# Nanobody changes at the strand edge and N-terminus of IscA

The nanobody covers a surface of the bacterial iron-binding protein IscA made of an exposed strand edge, the N-terminal tail and a short neighbouring helix. CDR3 runs between strand and tail, CDR2 reaches the helix, and CDR1 meets the start of the strand. All structures and binding effects here are computed, not measured.

Target sequence: MQGTTLPVQITERAVARIKQLLARRGKPDAYLRIGVRAGGCSGLEYVMQPEDAPRPNDLQFEHEGLRILIDPKSARILQGTTIDYTGELIGSGFRFHNPNAKRQCGCGTSFSL

Starting nanobody: QVQLVESGGGLVQAGGSLRLSCAASGRTSSLQAMGWFRQAQGKEREFVATIILALGTTYYTNSVKGRFTISRDDATNTVYLQMNSLKPEDTAIYYCAAALIIRSKRPYEEKYYDYWGQGTQVTVSS

Structure prediction before any mutation:
Amino acid sequence: MQGTTLPVQITERAVARIKQLLARRGKPDAYLRIGVRAGGCSGLEYVMQPEDAPRPNDLQFEHEGLRILIDPKSARILQGTTIDYTGELIGSGFRFHNPNAKRQCGCGTSFSL
Amino acid sequence: QVQLVESGGGLVQAGGSLRLSCAASGRTSSLQAMGWFRQAQGKEREFVATIILALGTTYYTNSVKGRFTISRDDATNTVYLQMNSLKPEDTAIYYCAAALIIRSKRPYEEKYYDYWGQGTQVTVSS
Repeated sequence: MQGTTLPVQITERAVARIKQLLARRGKPDAYLRIGVRAGGCSGLEYVMQPEDAPRPNDLQFEHEGLRILIDPKSARILQGTTIDYTGELIGSGFRFHNPNAKRQCGCGTSFSL
Repeated sequence: QVQLVESGGGLVQAGGSLRLSCAASGRTSSLQAMGWFRQAQGKEREFVATIILALGTTYYTNSVKGRFTISRDDATNTVYLQMNSLKPEDTAIYYCAAALIIRSKRPYEEKYYDYWGQGTQVTVSS
């Protein structure tokens, strides 16, 4: 059988941390939006945040008990991106790496969560 | 409510080709994936292929890779299964199925498909 259908790779510790954060907010069953928007010093900014309902045309995935929403445009841009949780004190502790990205900002810019 | 209608089944000689169609109607905007399963007489229904509708990404069971192609017509909510190099082992009732959510690691399990067609018979003679 082919690999995963999810366009991003979310590490086990990232999944665990996301579930923990959703539970702490009293929303263990919320959807997790993963996407991209214009912004940041590289021109694109990663988006990862809870949402209550799908938007029109969202792709909807179930992954390791998480309900994940990704718009199709973001899915194509993020193909192959790894999402890890490192516990770093800077930012949210999550690290995104898109192997197709030409640049990533080294100026200390935080990603949204 | 979504209705799925298969067509294109029939009798074909080994080595031949058939093209199955599955037309979706009703509240089709909620569909995330469409695919094909098959059931040979006396066997459990098994996964054949699926396509993620918004992305066009396709997944196949190993026994049909290189011989079968799943595709979609965006304008008509119709999914096709082009079956080439058919073998007697491909003889089965072929079912169209559609899913409201995509499973990241188990897109092949029939319990994750929400809507099913009536099936179309494919018979491959030796």

Numbering is sequential along each chain, with no antibody scheme. Each mutant is made from, and compared with, the reference, meaning the best design so far.

## K105P

K105P, in CDR3, is predicted to bind better. Lys105 forms a salt bridge with the target's Glu64; Pro105 instead packs against Thr4 and makes a backbone hydrogen bond with Thr5. The binder's Tyr59 gains packing and a hydrogen bond at Thr4, and its Tyr60 bonds to Gln2, while Ser104 gives up one hydrogen bond each to Thr5 and Glu62. The rigid ring may shape the loop to hold the tail. This mutant becomes the reference.

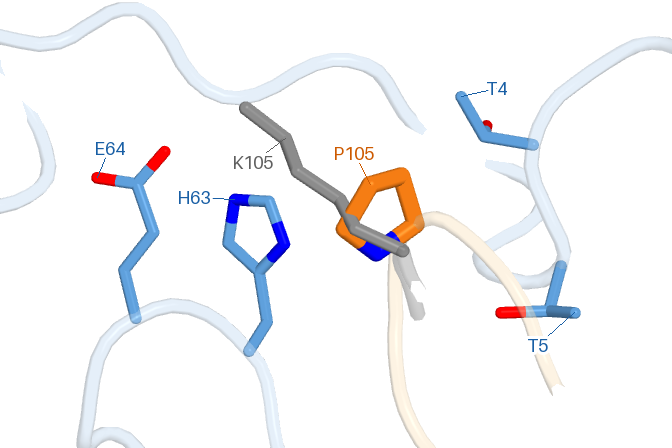
K105P beside the target's Thr4, Thr5, His63 and Glu64, with the old side chain gray, the new one orange and target residues blue. Dashes in these pictures mark polar contacts in a single prediction; the description keeps to bonds found in a majority of the models.

## P105L

Leucine at the same position, P105L, is predicted to bind far worse. No reliable complex emerges to compare with proline's contacts at the target's Thr4 and Thr5. Hydrophobicity alone apparently cannot replace the ring.

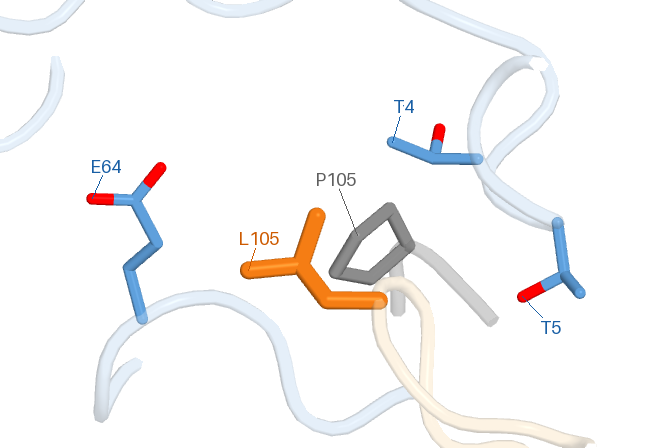
P105L with the target's Thr4, Thr5 and Glu64.

## P107F

The CDR3 mutant P107F is predicted to bind far worse. Pro107 rests against the target's Thr5, whereas the phenylalanine mutant finds no convincing placement. Added bulk or lost loop rigidity could be responsible.

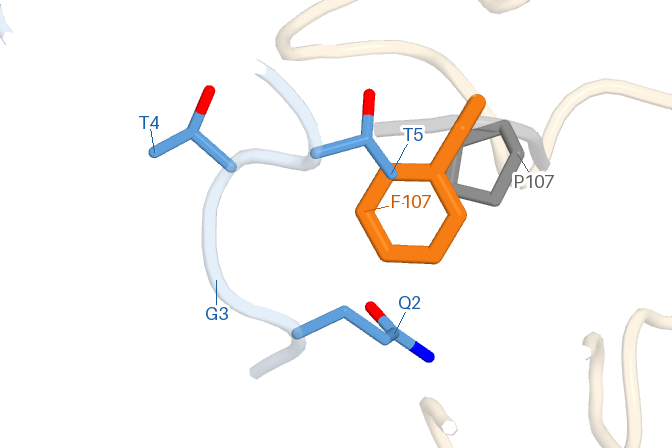
P107F near target residues Gln2 to Thr5.

## S104G

With S104G, the nanobody is predicted to bind far worse. Ser104 in CDR3 pairs its backbone with the target's Glu62, and both touches and hydrogen-bonds to His63. Glycine removes the hydroxyl and loosens the backbone, which may be why the docking becomes uncertain.

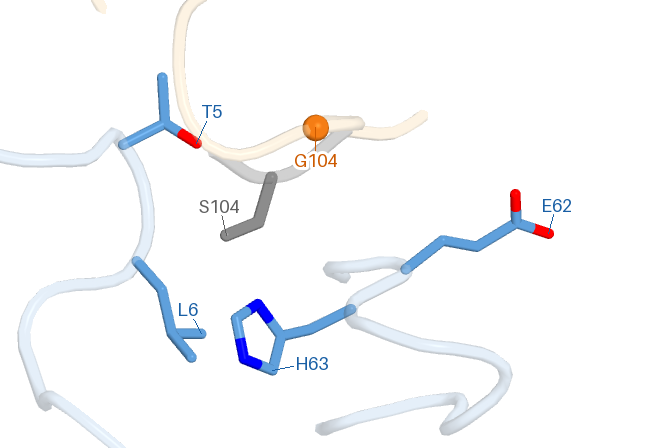
S104G among the target's Thr5, Leu6, Glu62 and His63.

## T58N

T58N is predicted to bind about the same. Either polar side chain at this CDR2 position only grazes the target's Gln2, so little seems at stake. The reference keeps threonine.

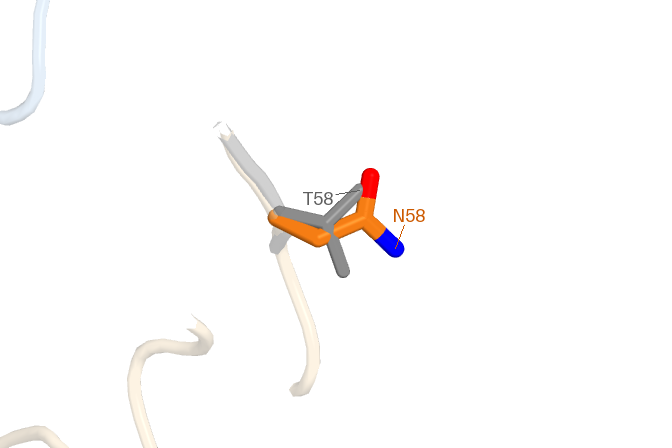
T58N, with no target residue near enough to draw.

## A54Y

Enlarging a CDR2 residue through A54Y gives a mutant predicted to bind far worse. Like alanine, Tyr54 packs on the target's Leu59 and bonds to Arg76 through its backbone, but the binder's Tyr59 stops packing on Thr4. The large ring may shift the loop, though the contacts hardly explain so steep a drop.

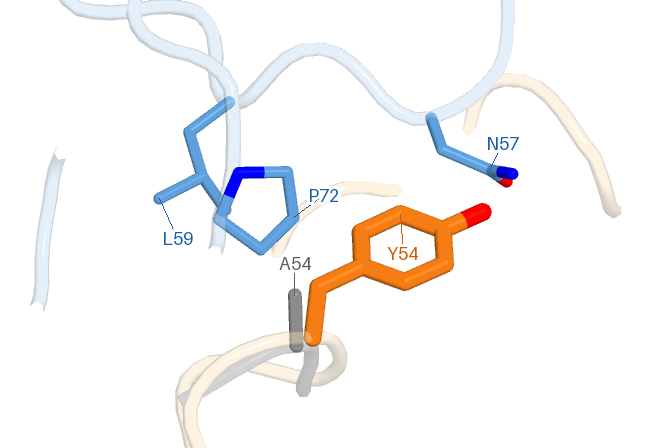
A54Y with the target's Asn57, Leu59 and Pro72.

## L55F

L55F, also in CDR2, is predicted to bind far worse. Leu55 sits between strand and helix, against the target's Leu59, Ala75 and Arg76. Phenylalanine yields no dependable pose, perhaps because a flat ring fits this recess poorly.

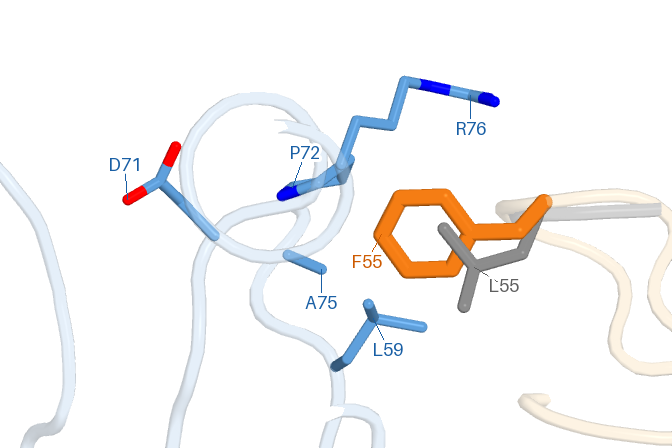
L55F overlaid on the reference pose, with the target's Leu59, Asp71, Pro72, Ala75 and Arg76.

## L55V

The smaller substitution L55V is predicted to bind far worse too, and its position on the target is unresolved. Valine branches close to the backbone and probably cannot reach as leucine does between the target's Leu59 and the helix.

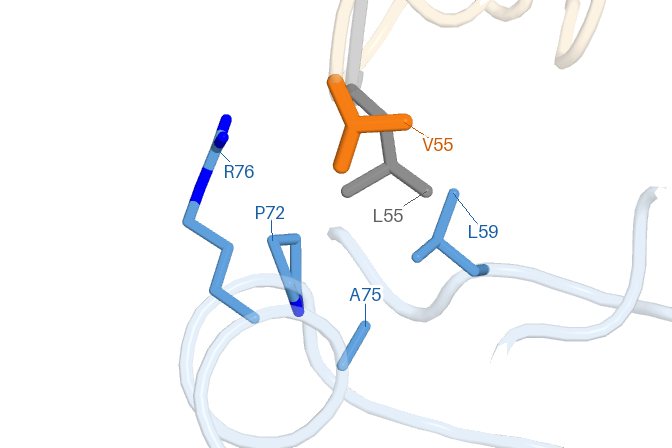
L55V placed on the reference pose beside the target's Leu59, Pro72, Ala75 and Arg76.

## L55M

L55M is predicted to bind far worse. Methionine keeps leucine's three target partners and adds Pro72, while the binder's framework residue Lys65 loses touch with Gln2. These contacts leave the size of the loss unexplained. Together, the three substitutions suggest a preference for leucine's particular shape.

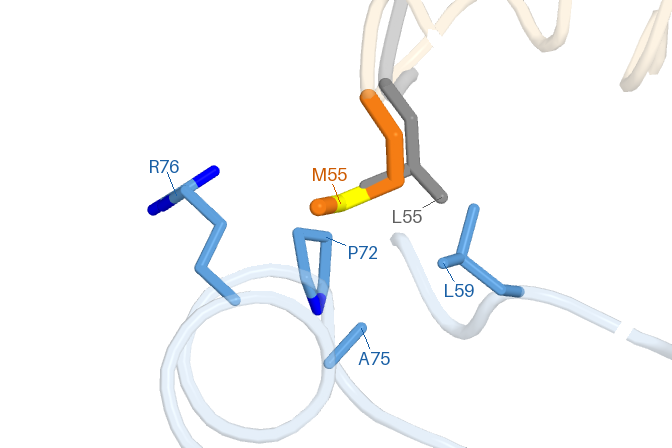
L55M against the target's Leu59, Pro72, Ala75 and Arg76.

## R106L

The CDR3 change R106L is predicted to bind worse. Arg106 skims the target's Gln2 and Thr5, and leucine skims Gly3 and Thr5, so it finds little to bury itself against. The binder's Tyr59 also loses its packing on Thr4, hinting at a disturbed tail.

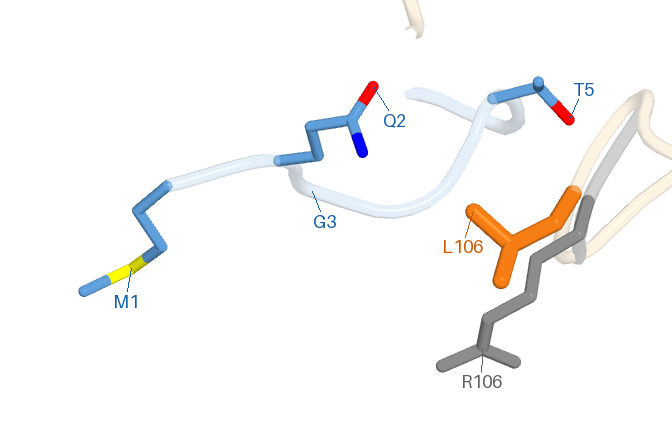
R106L near the target's Met1, Gln2, Gly3 and Thr5.

## I101P

Introducing proline through I101P leaves the nanobody predicted to bind far worse, with no trustworthy docking. Ile101 in CDR3 lies on the target's Phe61 and Glu62, and its neighbour Ile102 pairs backbone to backbone with that strand. Proline plausibly distorts this extended stretch.

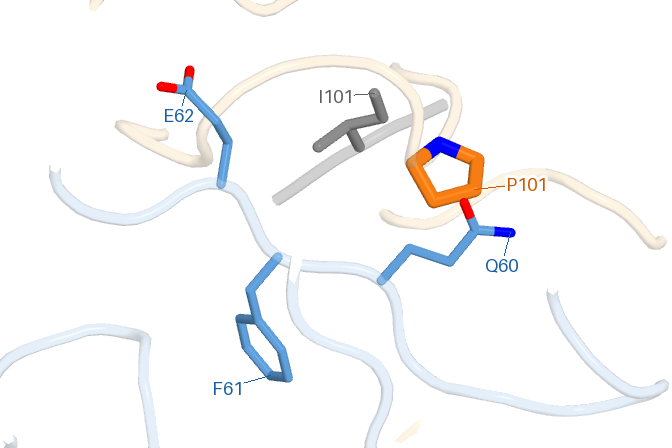
I101P superposed on the reference pose, with the target's Gln60, Phe61 and Glu62.

## R103K

Predicted binding is essentially unchanged by R103K in CDR3. Lysine reproduces arginine's packing and salt bridge with the target's Glu62, along with the backbone hydrogen bond to Thr5. Either long, positive side chain seems adequate, and Arg103 stays.

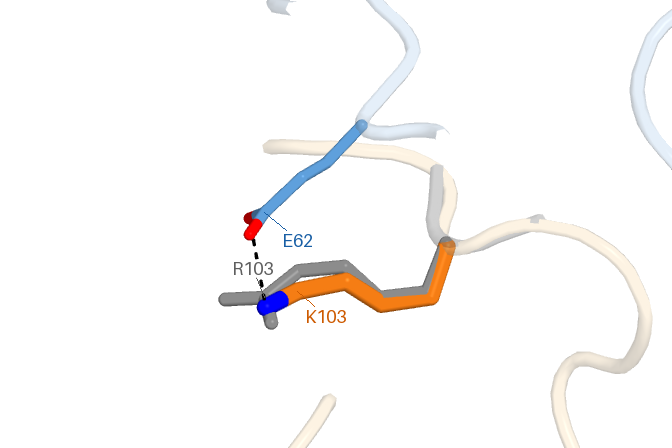
R103K next to the target's Glu62.

## P107Y

P107Y is predicted to bind far worse. As with phenylalanine, no credible arrangement replaces the one in which Pro107 leans on the target's Thr5. Both aromatic results point toward a compact, rigid residue here.

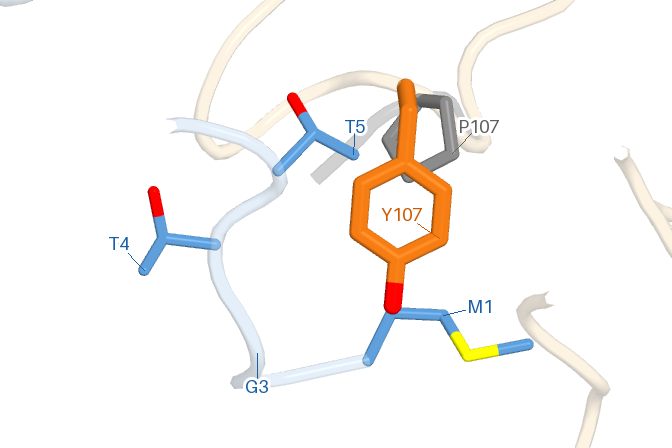
P107Y with the target's Met1, Gly3, Thr4 and Thr5.

## L100F

Near the start of CDR3, L100F is predicted to bind worse. Both side chains only brush the target's Gln60. The binder's Arg106 gains a hydrogen bond to the Gln2 backbone, but Tyr59 no longer packs on Thr4, so the effect is probably indirect.

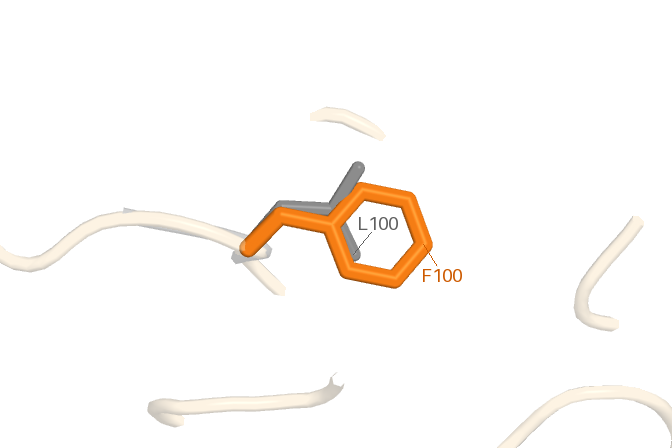
L100F, with no target residue within drawing range.

## Q32N

Shortening a CDR1 side chain with Q32N produces a mutant predicted to bind far worse. Gln32 hydrogen-bonds to the backbone of the target's Asp58 and Gln60 and packs on Leu59 and Gln60. Asparagine keeps only the Leu59 contact, its amide presumably falling short. New packing of the binder's Ile52 on Thr5 and Ala54 on Pro72 does not compensate.

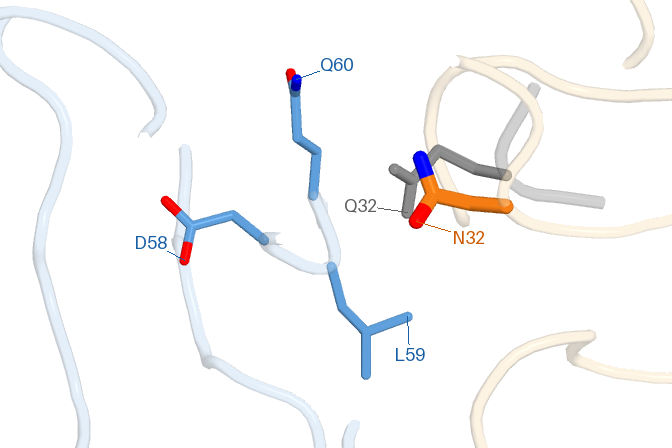
Q32N facing the target's Asp58, Leu59 and Gln60.

## P105T

P105T is predicted to bind far worse. The threonine mutant has no well-defined pose, where proline holds the target's Thr4 and Thr5. Since leucine fares similarly and lysine also trails proline, backbone constraint looks more important than size or polarity.

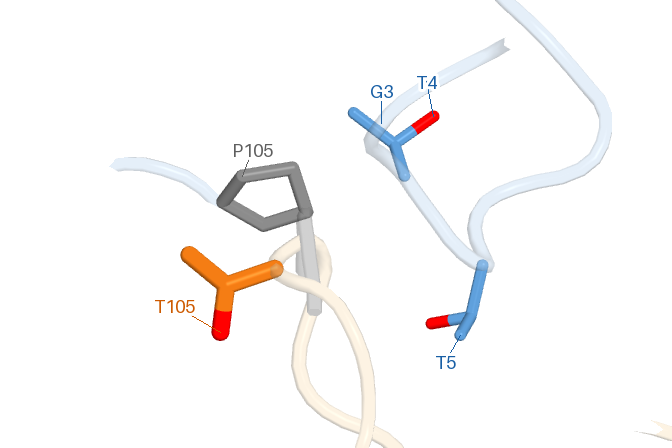
P105T beside the target's Gly3, Thr4 and Thr5.

## I101V

Trimming one methyl group with I101V gives a nanobody predicted to bind better. Valine packs on the target's Phe61 and Glu62 just as isoleucine does, so those contacts do not explain the gain. It may fit more snugly while keeping the beta branching that favors a strand. The reference now carries K105P/I101V.

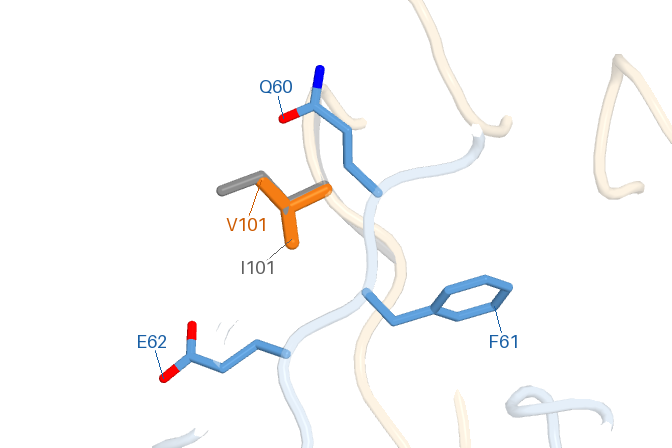
I101V alongside the target's Gln60, Phe61 and Glu62.

## V101A

Trimming further, V101A is predicted to bind worse. Alanine loses the target's Phe61 and Glu62 and scarcely reaches Gln60. In CDR2, Ala54 loses its bond to Arg76 and Leu55 comes away from Pro72 and Ala75. Too small a side chain seems to unsettle the wider interface, so valine stays.

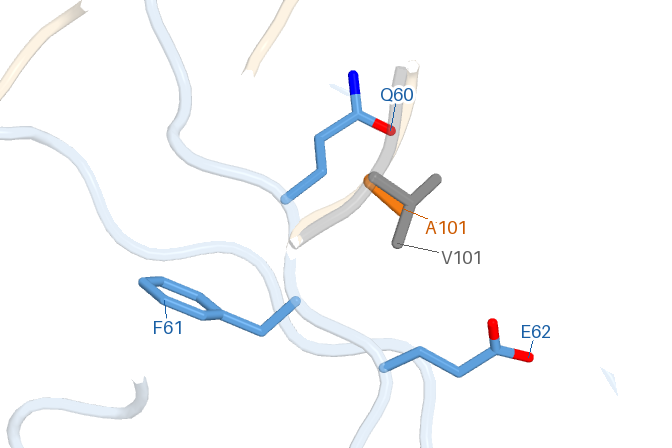
V101A with the target's Gln60, Phe61 and Glu62.

## The resulting design

The best design is K105P/I101V, which has a confidently modelled interface and is predicted to bind far better than the starting nanobody.

Final sequence: QVQLVESGGGLVQAGGSLRLSCAASGRTSSLQAMGWFRQAQGKEREFVATIILALGTTYYTNSVKGRFTISRDDATNTVYLQMNSLKPEDTAIYYCAAALVIRSPRPYEEKYYDYWGQGTQVTVSS

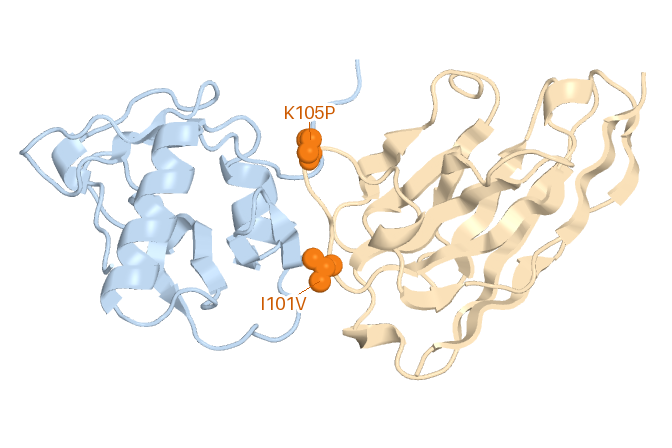
The whole final complex, with IscA pale blue, the nanobody pale orange and the changed side chains as orange spheres.

## What IscA wants from a binder

Along the target's strand, the predictions favor an extended CDR3, with Ile102 and Ser104 pairing to the backbone of Gln60 and Glu62. They prefer a small branched residue, valine, at binder position 101 and serine at 104 for His63, and accept arginine or lysine at 103 opposite Glu62. Gln32 supplies an amide long enough to reach the backbone of Asp58 and Gln60.

At the tail, they favor prolines at 105 and 107, with the binder's Tyr59 lying across Gln2, Thr4 and Thr5. Between strand and helix, they favor a small residue at 54 and leucine specifically at 55.

The predictions argue against aromatic rings at 54, 55, 100 and 107, proline or alanine at 101, glycine at 104, a shorter amide at 32 and leucine at 106. Position 58 tolerates a conservative swap, but other peripheral positions can carry a predicted cost despite hardly touching the target.